Scientist: The target is a DUF1918 domain-containing protein from Streptomyces: MASNQQAEPRIEIGSVMRDTETGRVGIVKRGPEGPYRLHALHGEDYWEVDPDLLADLSPSEERGTRVAVRNYWSRHRMPS

The starting antibody Fv, numbered sequentially along each chain, is: VH: QVQLVQSGAEVKKPGSSVKVSCKASGYIFDYYDIEWVRQAPGQGLEWMGIIYLVNGKTDYNQRFKGRVTITADESTSTAYMELSSLRSEDTAVYYCARPLGLNIPALALWGQGTLVTVSS VL: DIVMTQTPLSLSVTPGQPASISCRSSQSLLFSDGDNYLHWYLQKPGQSPQLLIYEASNRFSGVPDRFSGSGSGTDFTLKISRVEAEDVGVYYCMQSLHLPDTFGQGTKLEIK

Predicted structure:
């Protein structure tokens, strides 16, 4: 029996997603050709994630997250 | 079909202003920044500024201090760049571009460019 | 401003041969999250720039695997393992760690 490959969410680099194992939200990097990472919204930490355990945010939660990230890093695109 | 489509070529006199539009389609407009880059004929690329659409803030290359204004209209999914007090050195192709993702600032999507010619 | 210096400024390559382009920054582009904020673009004749490599070594979607990026800190390299006719154009590196974003001068690649 084929796996549920078509049911897995499409994971875009640079999107915000939730790690369902920890409940933490982060910014997606590195995959699909390497291990996926989530990068912390307000720090420099990152952790590897199983892409099968990533979940989308609701539209309002996603927008709120993106606003918070930009407000936190407002003088430049990247934390420094 | 994700794309950025810019307004057409313009010919301007020194001292005037130009406003170039950049219409986005195929993605959620305010999830991404819009940036502006220009290229004088036969020359390299020069970053002009950015609008962070999710909160409306802007940053400009200080080289253009006071002459560049970047705005956007979410209802039409369109960004604008206005360059004032034009000089002949401002003759260039002007591009809008969008980064790949949040905190991934590589410019993944580019408009077709708008030639602005400044001549007497 | 961070200064980006590309070498060579012009490169003429026989089809099927490798090519290598160097980019050096005046300050480190390695951020504390472990990523280098250095990107490579190709501008084919008459076209807008297109992204090839982001964050030093990640190929953008649809970019052939003959393109690879390497380096860290201040020294970066773009390599084309076997140059093809469609690779003709001007290659730019760009840093995005500190505003303003800045580009290298460009490297024109031609087929000889």
């Amino acid at each position: 029996m084929a796996s549920n490959q078509q049911a897995e969410p499409r994971i875009e680099i640079g999107s915000v997603m939730r790690d369902t194992e920890t409940g933490r939200v982060g910014i997606v990097k590195r995959g699909p050709e390497g291990p996926y990472r989530l990068h912390a919204l307000h720090g420099e930490d990152y952790w590897e994630v199983d892409p099968d355990l990533l979940a989308d945010l609701s539209p309002s939660e996603e927008r709120g997250t993106r606003v918070a990230v930009r407000n936190y890093w407002s003088r430049h695109r990247m934390p420094s | 079909q994700v794309q950025l489509v810019q307004s057409g070529a313009e010919v301007k006199k020194p001292g005037s202003s130009v406003k170039v539009s950049c219409k986005a389609s195929g993605y959620i407009f305010d999830y991404y920044d819009i940036e502006w880059v220009r290229q004088a004929p036969g020359q390299g690329l020069e970053w002009m500024g950015i609008i962070y659409l999710v909160n409306g803030k802007t940053d400009y290359n200080q080289r253009f201090k006071g002459r560049v204004t970047i705005t956007a209209d979410e209802s039409t999914s369109t960004a604008y760049m206005e360059l004032s007090s034009l000089r002949s050195e401002d003759t260039a192709v002007y591009y809008c571009a969008r980064p790949l993702g949040l905190n991934i600032p590589a410019l993944a999507l580019w408009g077709q460019g708008t030639l602005v010619t400044v001549s007497s | 401003d961070i200064v980006m210096t590309q070498t060579p400024l012009s490169l003429s390559v026989t089809p099927g041969q490798p090519a290598s382009i160097s980019c050096r920054s005046s300050q480190s582009l390695l951020f504390s999250d472990g990523d280098n904020y250095l990107h490579w673009y190709l501008q084919k004749p008459g076209q807008s720039p297109q992204l090839l490599i982001y964050e030093a070594s990640n190929r953008f979607s649809g970019v052939p695997d003959r393109f690879s990026g390497s380096g860290s800190g201040t020294d970066f390299t773009l390599k084309i393992s076997r140059v093809e006719a469609e690779d003709v154009g001007v290659y730019y590196c760009m840093q995005s760690l500190h505003l303003p974003d800045t580009f290298g001068q460009g490297t024109k690649l031609e087929i000889k």

Colleague: All the structures and binding outcomes here are computed, not measured.

Scientist: What does heavy-chain G101L, in CDR-H3, do?

Colleague: It scores far below the starting design, which stays the current lead. The glycine only grazes target I13 and G14, and with leucine there is no reliable model of the complex. The loop may lack room for a side chain or need glycine's flexibility.

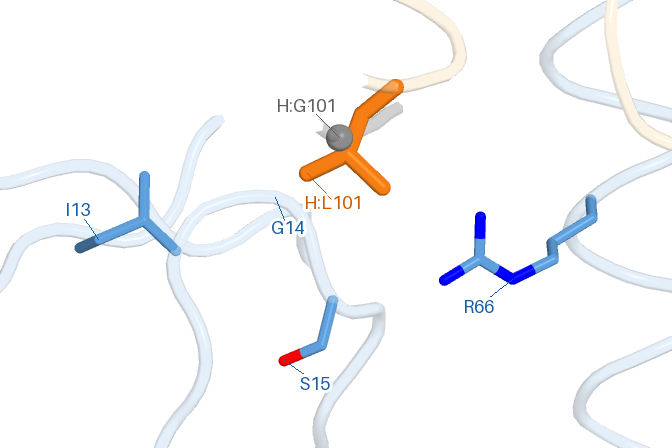
Heavy-chain G101L near target I13 and G14, with the old residue gray, the new one orange and the target blue. In every panel, a dashed line is a polar contact in that particular model; the text counts only contacts that most of the models share.

Scientist: What about heavy-chain K57T + light-chain D35Q?

Colleague: That pair is predicted to diminish binding sharply. Heavy-chain K57 hardly reaches target N71, whereas light-chain D35, in CDR-L1, forms salt bridges with target K29, R30 and R37. Removing the charge facing that basic cluster is the likelier cause, though the changes come together and the variant's placement is uncertain.

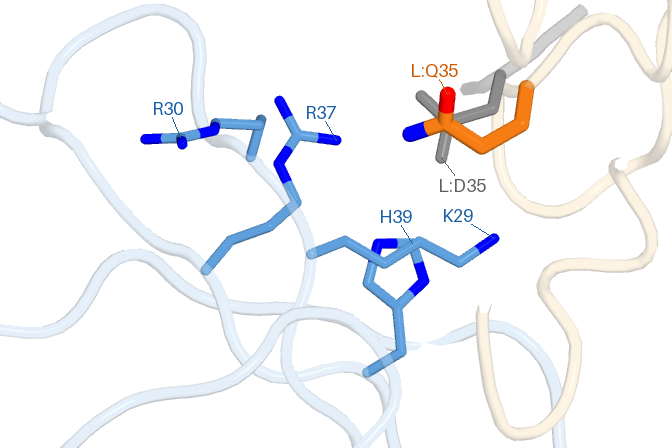
Light-chain D35Q with target K29, R30 and R37.

Scientist: And heavy-chain D30G + D33S + L102F, together with light-chain D33E?

Colleague: This step is predicted to be strongly deleterious, with no dependable pose. In the current lead, heavy-chain D30 and D33 pair with target R63 and R70 respectively, heavy-chain L102 rests against target I27 and V69, and light-chain D33 pairs with target K29. Lost charge or added bulk could be responsible.

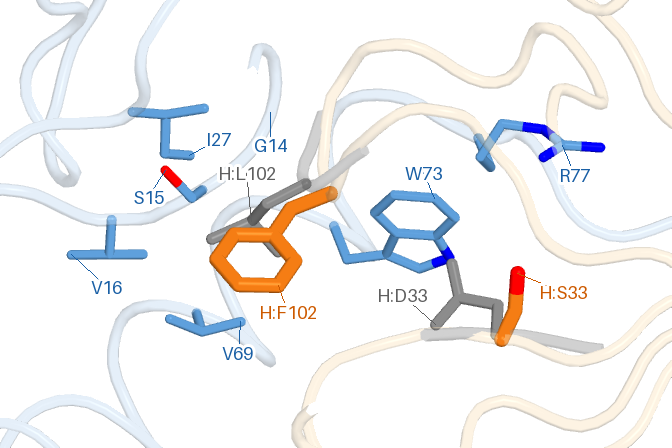
Heavy-chain L102F + D33S with target G14, I27, V69 and R77.

Scientist: How does heavy-chain Y31N + L102F fare?

Colleague: It scores far below the current lead. In CDR-H1, asparagine keeps the tyrosine's contacts with target R66 but loses the packing on E62. Phenylalanine preserves the backbone hydrogen bond to target G14 and contact with V69, but trades I27 for R66 and R70. Either loss of packing might matter.

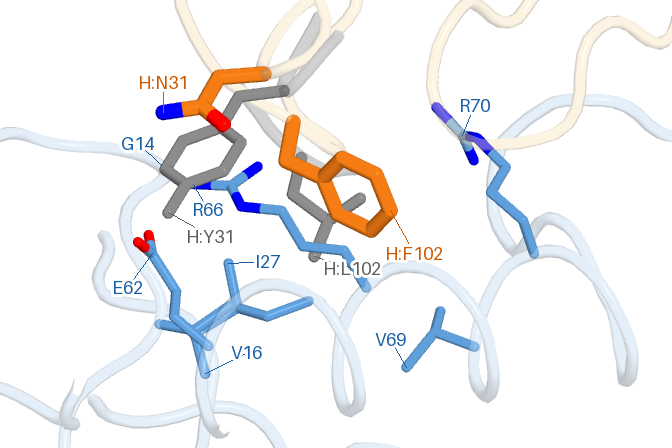
Heavy-chain Y31N + L102F with target I27, E62, R66 and R70.

Scientist: What happens with heavy-chain D33G + V54W?

Colleague: It is predicted to diminish binding greatly. Glycine removes the acid that pairs with target R70, while tryptophan replaces a compact CDR-H2 valine lying against R66, V67 and R70 on the target's helix. Crowding is plausible, but the variant cannot be placed with confidence.

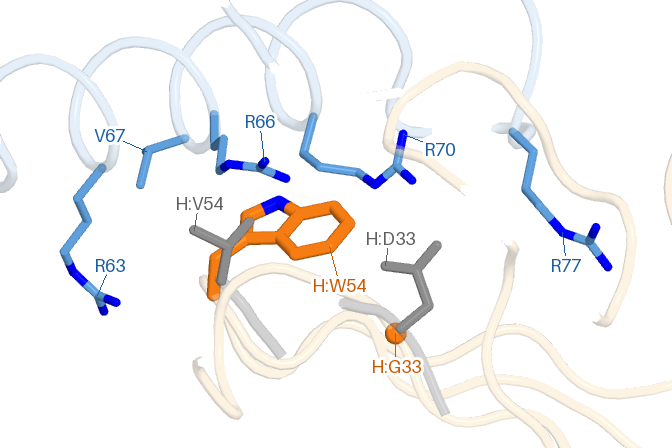
Heavy-chain D33G + V54W laid onto the earlier pose, with target R66, V67 and R70.

Scientist: And heavy-chain K57S alone, in CDR-H2?

Colleague: That change is predicted to be neutral and is not kept. Lysine just brushes target N71, and serine makes no lasting contact. The lysine seems dispensable, which points toward light-chain D35Q as the problem in the earlier pair, although that pair used threonine here.

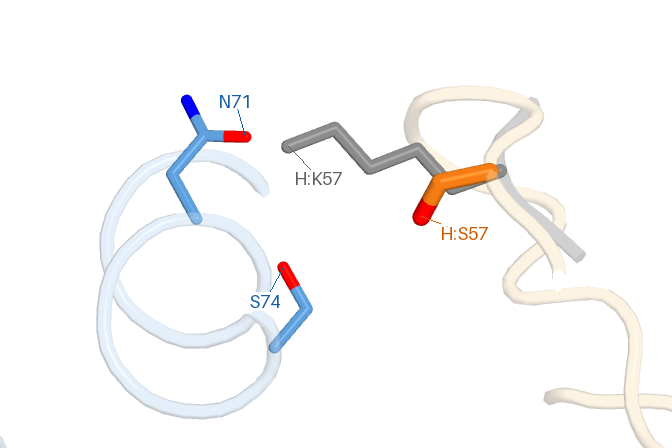
Heavy-chain K57S with target N71 and S74.

Scientist: What comes of heavy-chain N103D + light-chain S96E?

Colleague: The variant scores far below the current lead and has no convincing pose. Heavy-chain N103 lies against target I27 and hydrogen-bonds to R70, while light-chain S96, in CDR-L3, skims target R77. Even near arginines, partly buried acids may cost more in lost hydration than they recover.

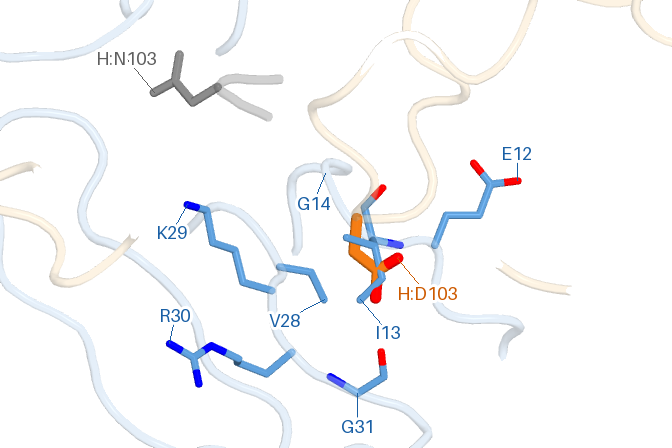
Heavy-chain N103D laid onto the earlier pose, with target E12, I13, G14 and K29.

Scientist: How about heavy-chain V54Y + I104D?

Colleague: Together they are predicted to be highly deleterious. Heavy-chain I104, in CDR-H3, nestles against target I13, G14 and K29, packing that aspartate probably cannot replace. Tyrosine also adds bulk where valine meets the target's helix. Neither change is isolated, and the modelled arrangement is unreliable.

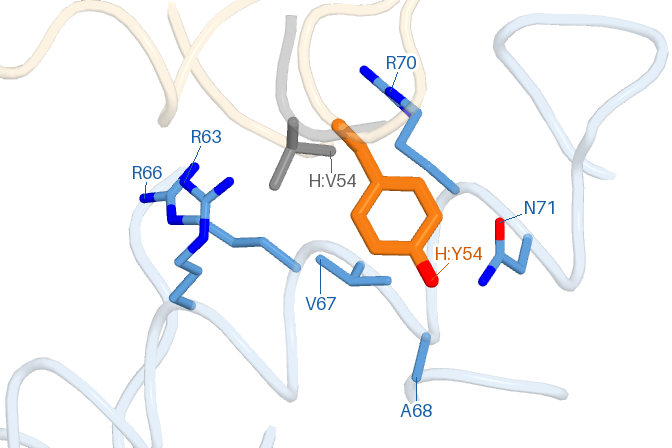
Heavy-chain V54Y laid onto the earlier pose, with target R66, V67 and R70.

Scientist: What does light-chain D33G do in CDR-L1?

Colleague: It is predicted to diminish binding. Aspartate forms a salt bridge with target K29 and leans on H39, whereas glycine only grazes target R37, E44 and Y46. New packing elsewhere, including light-chain E55 against target K29, apparently does not compensate.

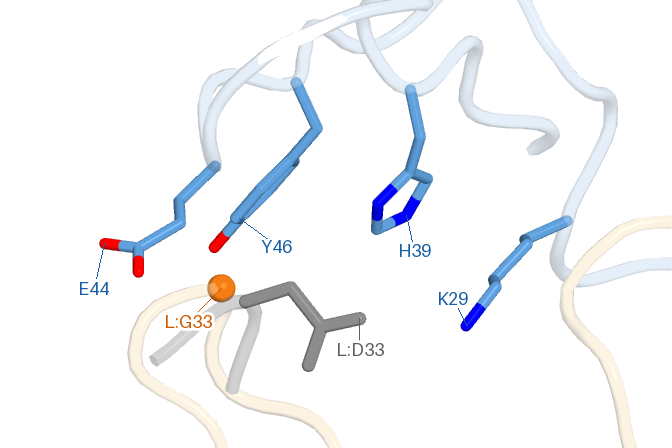
Light-chain D33G with target K29, H39, E44 and Y46.

Scientist: And light-chain F31S, in the same loop?

Colleague: It scores about level with the current lead, still the starting design. The ring's packing against target E44 gives way to a faint contact with P79, and light-chain L99 leaves target H76. Those contacts seem to contribute little in this pose.

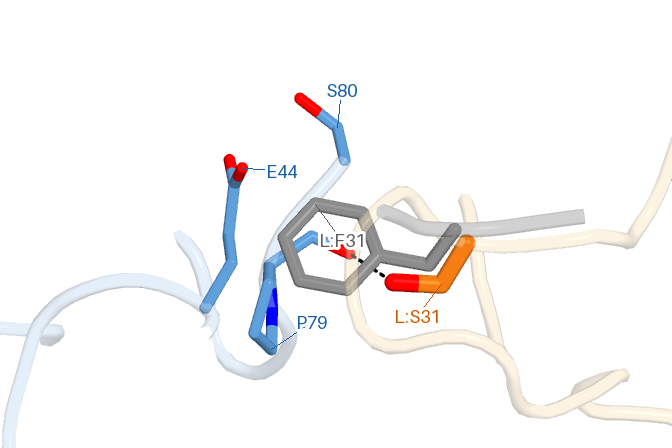
Light-chain F31S with target E44 and P79.

Scientist: What about heavy-chain K57H + I104W?

Colleague: This step scores far below the current lead, with no trustworthy pose. Since heavy-chain position 57 tolerates serine, tryptophan is the stronger suspect. It may be too large for isoleucine's place against target I13, G14 and K29.

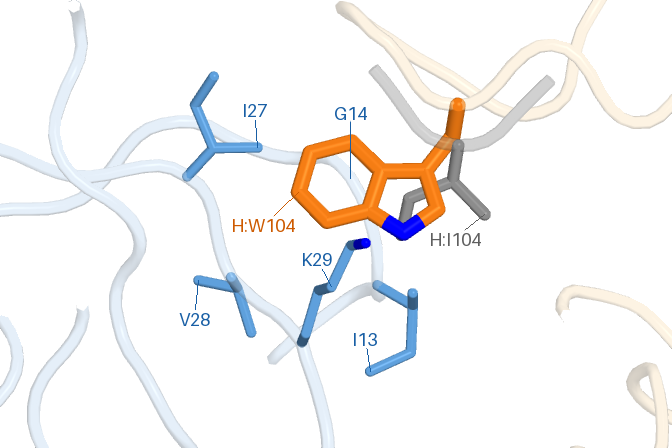
Heavy-chain I104W with target I13, G14 and K29.

Scientist: How does light-chain N58Y, in CDR-L2, turn out?

Colleague: It is predicted to boost binding, and the variant becomes the current lead. Asparagine scarcely reaches target R30, but tyrosine both hydrogen-bonds to it and packs against it. A longer aromatic side chain with a polar tip suits arginine, which probably outweighs light-chain L99 losing contact with target H76.

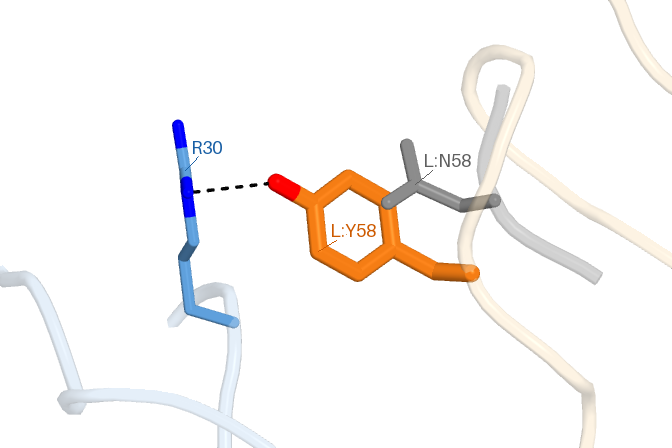
Light-chain N58Y with target R30.

Scientist: On that background, what does heavy-chain N55D do?

Colleague: It is predicted to be strongly deleterious. This CDR-H2 residue swaps a hydrogen bond to target N71 for a salt bridge with R70. However, that arginine loses its contacts with heavy-chain D33 and V54 and sits near the positive heavy-chain K57. Heavy-chain L100 also loses its packing on target I13. The new bridge seems to come at the expense of existing interactions.

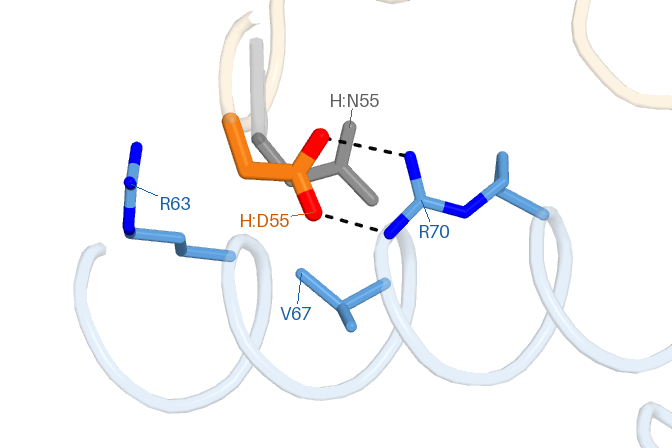
Heavy-chain N55D with target R63, V67 and R70, the old binder laid onto the new pose.

Scientist: And heavy-chain V54I?

Colleague: The change is predicted to be neutral, so valine stays. Isoleucine keeps the packing on target R66, V67 and R70 and adds R63. A slightly larger branched side chain appears to fit without offering any advantage.

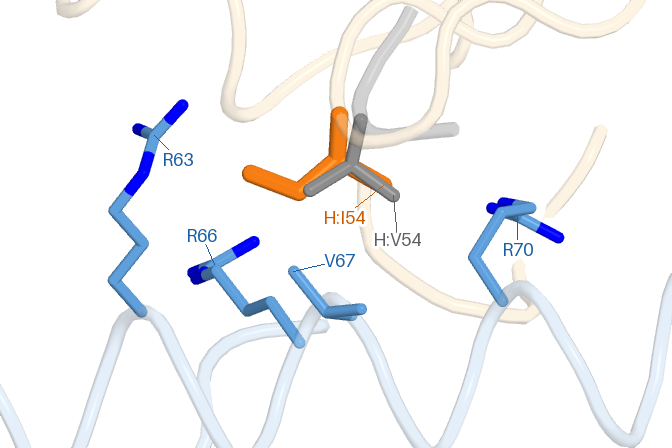
Heavy-chain V54I with target R63, R66, V67 and R70.

Scientist: What happens with heavy-chain D33Y + N55D + P105F, together with light-chain L99G?

Colleague: That combination scores above the current lead and replaces it. The pose shifts. Heavy-chain Y33 hydrogen-bonds to target R77, giving up the aspartate's bridge to R70, which now pairs with heavy-chain D55. Heavy-chain F105 lies against target W73 and R77, where proline touched H76. Light-chain G99 exchanges leucine's packing on target M78 for a backbone hydrogen bond with R77.

Scientist: Why might heavy-chain N55D fare differently here?

Colleague: Perhaps it no longer competes with heavy-chain D33 for target R70. With the changes arriving together, though, none can take the credit alone.

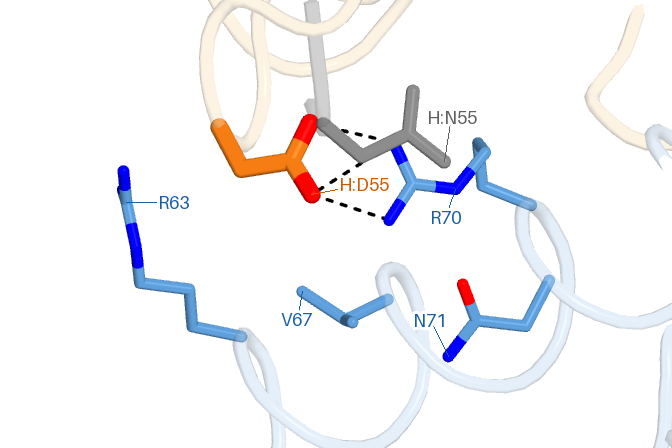
Heavy-chain N55D with target R70 and N71.

Scientist: What about heavy-chain L100I + light-chain Y37F?

Colleague: The pair is predicted to be beneficial and is carried forward. Either CDR-H3 side chain only grazes target I13. In CDR-L1, phenylalanine loses tyrosine's hydrogen bond to target K29 but stays against W73. Elsewhere, heavy-chain Y52 and D59 gain contacts with target S74, and light-chain D33 hydrogen-bonds to target H39, while heavy-chain D30 loses its bridges to target R63 and R66. The contacts at the changed positions do not explain the gain.

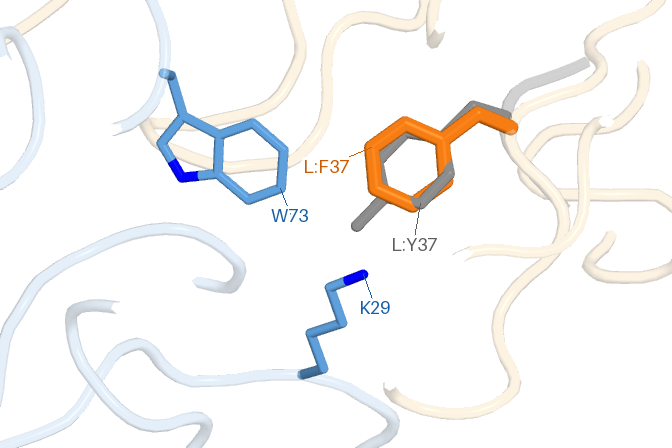
Light-chain Y37F with target K29 and W73.

Scientist: Which design comes out best overall?

Colleague: The one carrying heavy-chain D33Y + N55D + L100I + P105F and light-chain Y37F + N58Y + L99G. It scores far above the start, with a confidently predicted interface: VH: QVQLVQSGAEVKKPGSSVKVSCKASGYIFDYYYIEWVRQAPGQGLEWMGIIYLVDGKTDYNQRFKGRVTITADESTSTAYMELSSLRSEDTAVYYCARPIGLNIFALALWGQGTLVTVSS VL: DIVMTQTPLSLSVTPGQPASISCRSSQSLLFSDGDNFLHWYLQKPGQSPQLLIYEASYRFSGVPDRFSGSGSGTDFTLKISRVEAEDVGVYYCMQSLHGPDTFGQGTKLEIK

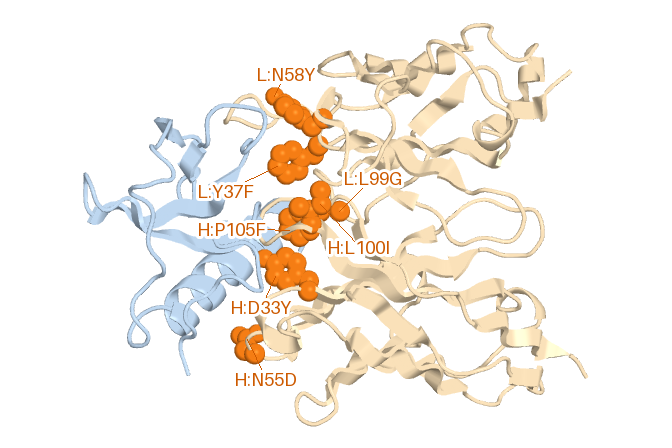
The final complex, with the target pale blue, the binder pale orange and side chains that differ from the start as orange spheres.

Scientist: So what does this target want from a binder?

Colleague: The predictions favor acids at light-chain 33, 35 and 55, around target K29, R30, R37 and H39, with tyrosine at light-chain 58 against target R30. In CDR-H3, they favor keeping heavy-chain G101 and probably L102, N103 and I104, whose replacements appear only in combinations.

Along the target's helix, they favor valine or isoleucine at heavy-chain 54 and an acid for target R70, at heavy-chain 33 or 55 but apparently not both. Heavy-chain Y33, D55 and F105 and light-chain G99 are favored as a set. In the best model, aromatic rings at heavy-chain 105 and light-chain 31 and 37 meet target W73, while light-chain D101 and the CDR-L3 backbone hold target R77.

The predictions argue against stripping the CDR-L1 acids or placing leucine at heavy-chain 101. More tentatively, they disfavor large aromatics at heavy-chain 54, 102 and 104, and acids at heavy-chain 103 and 104 or light-chain 96. Although this surface is rich in arginine, an added salt bridge is not enough for a predicted gain.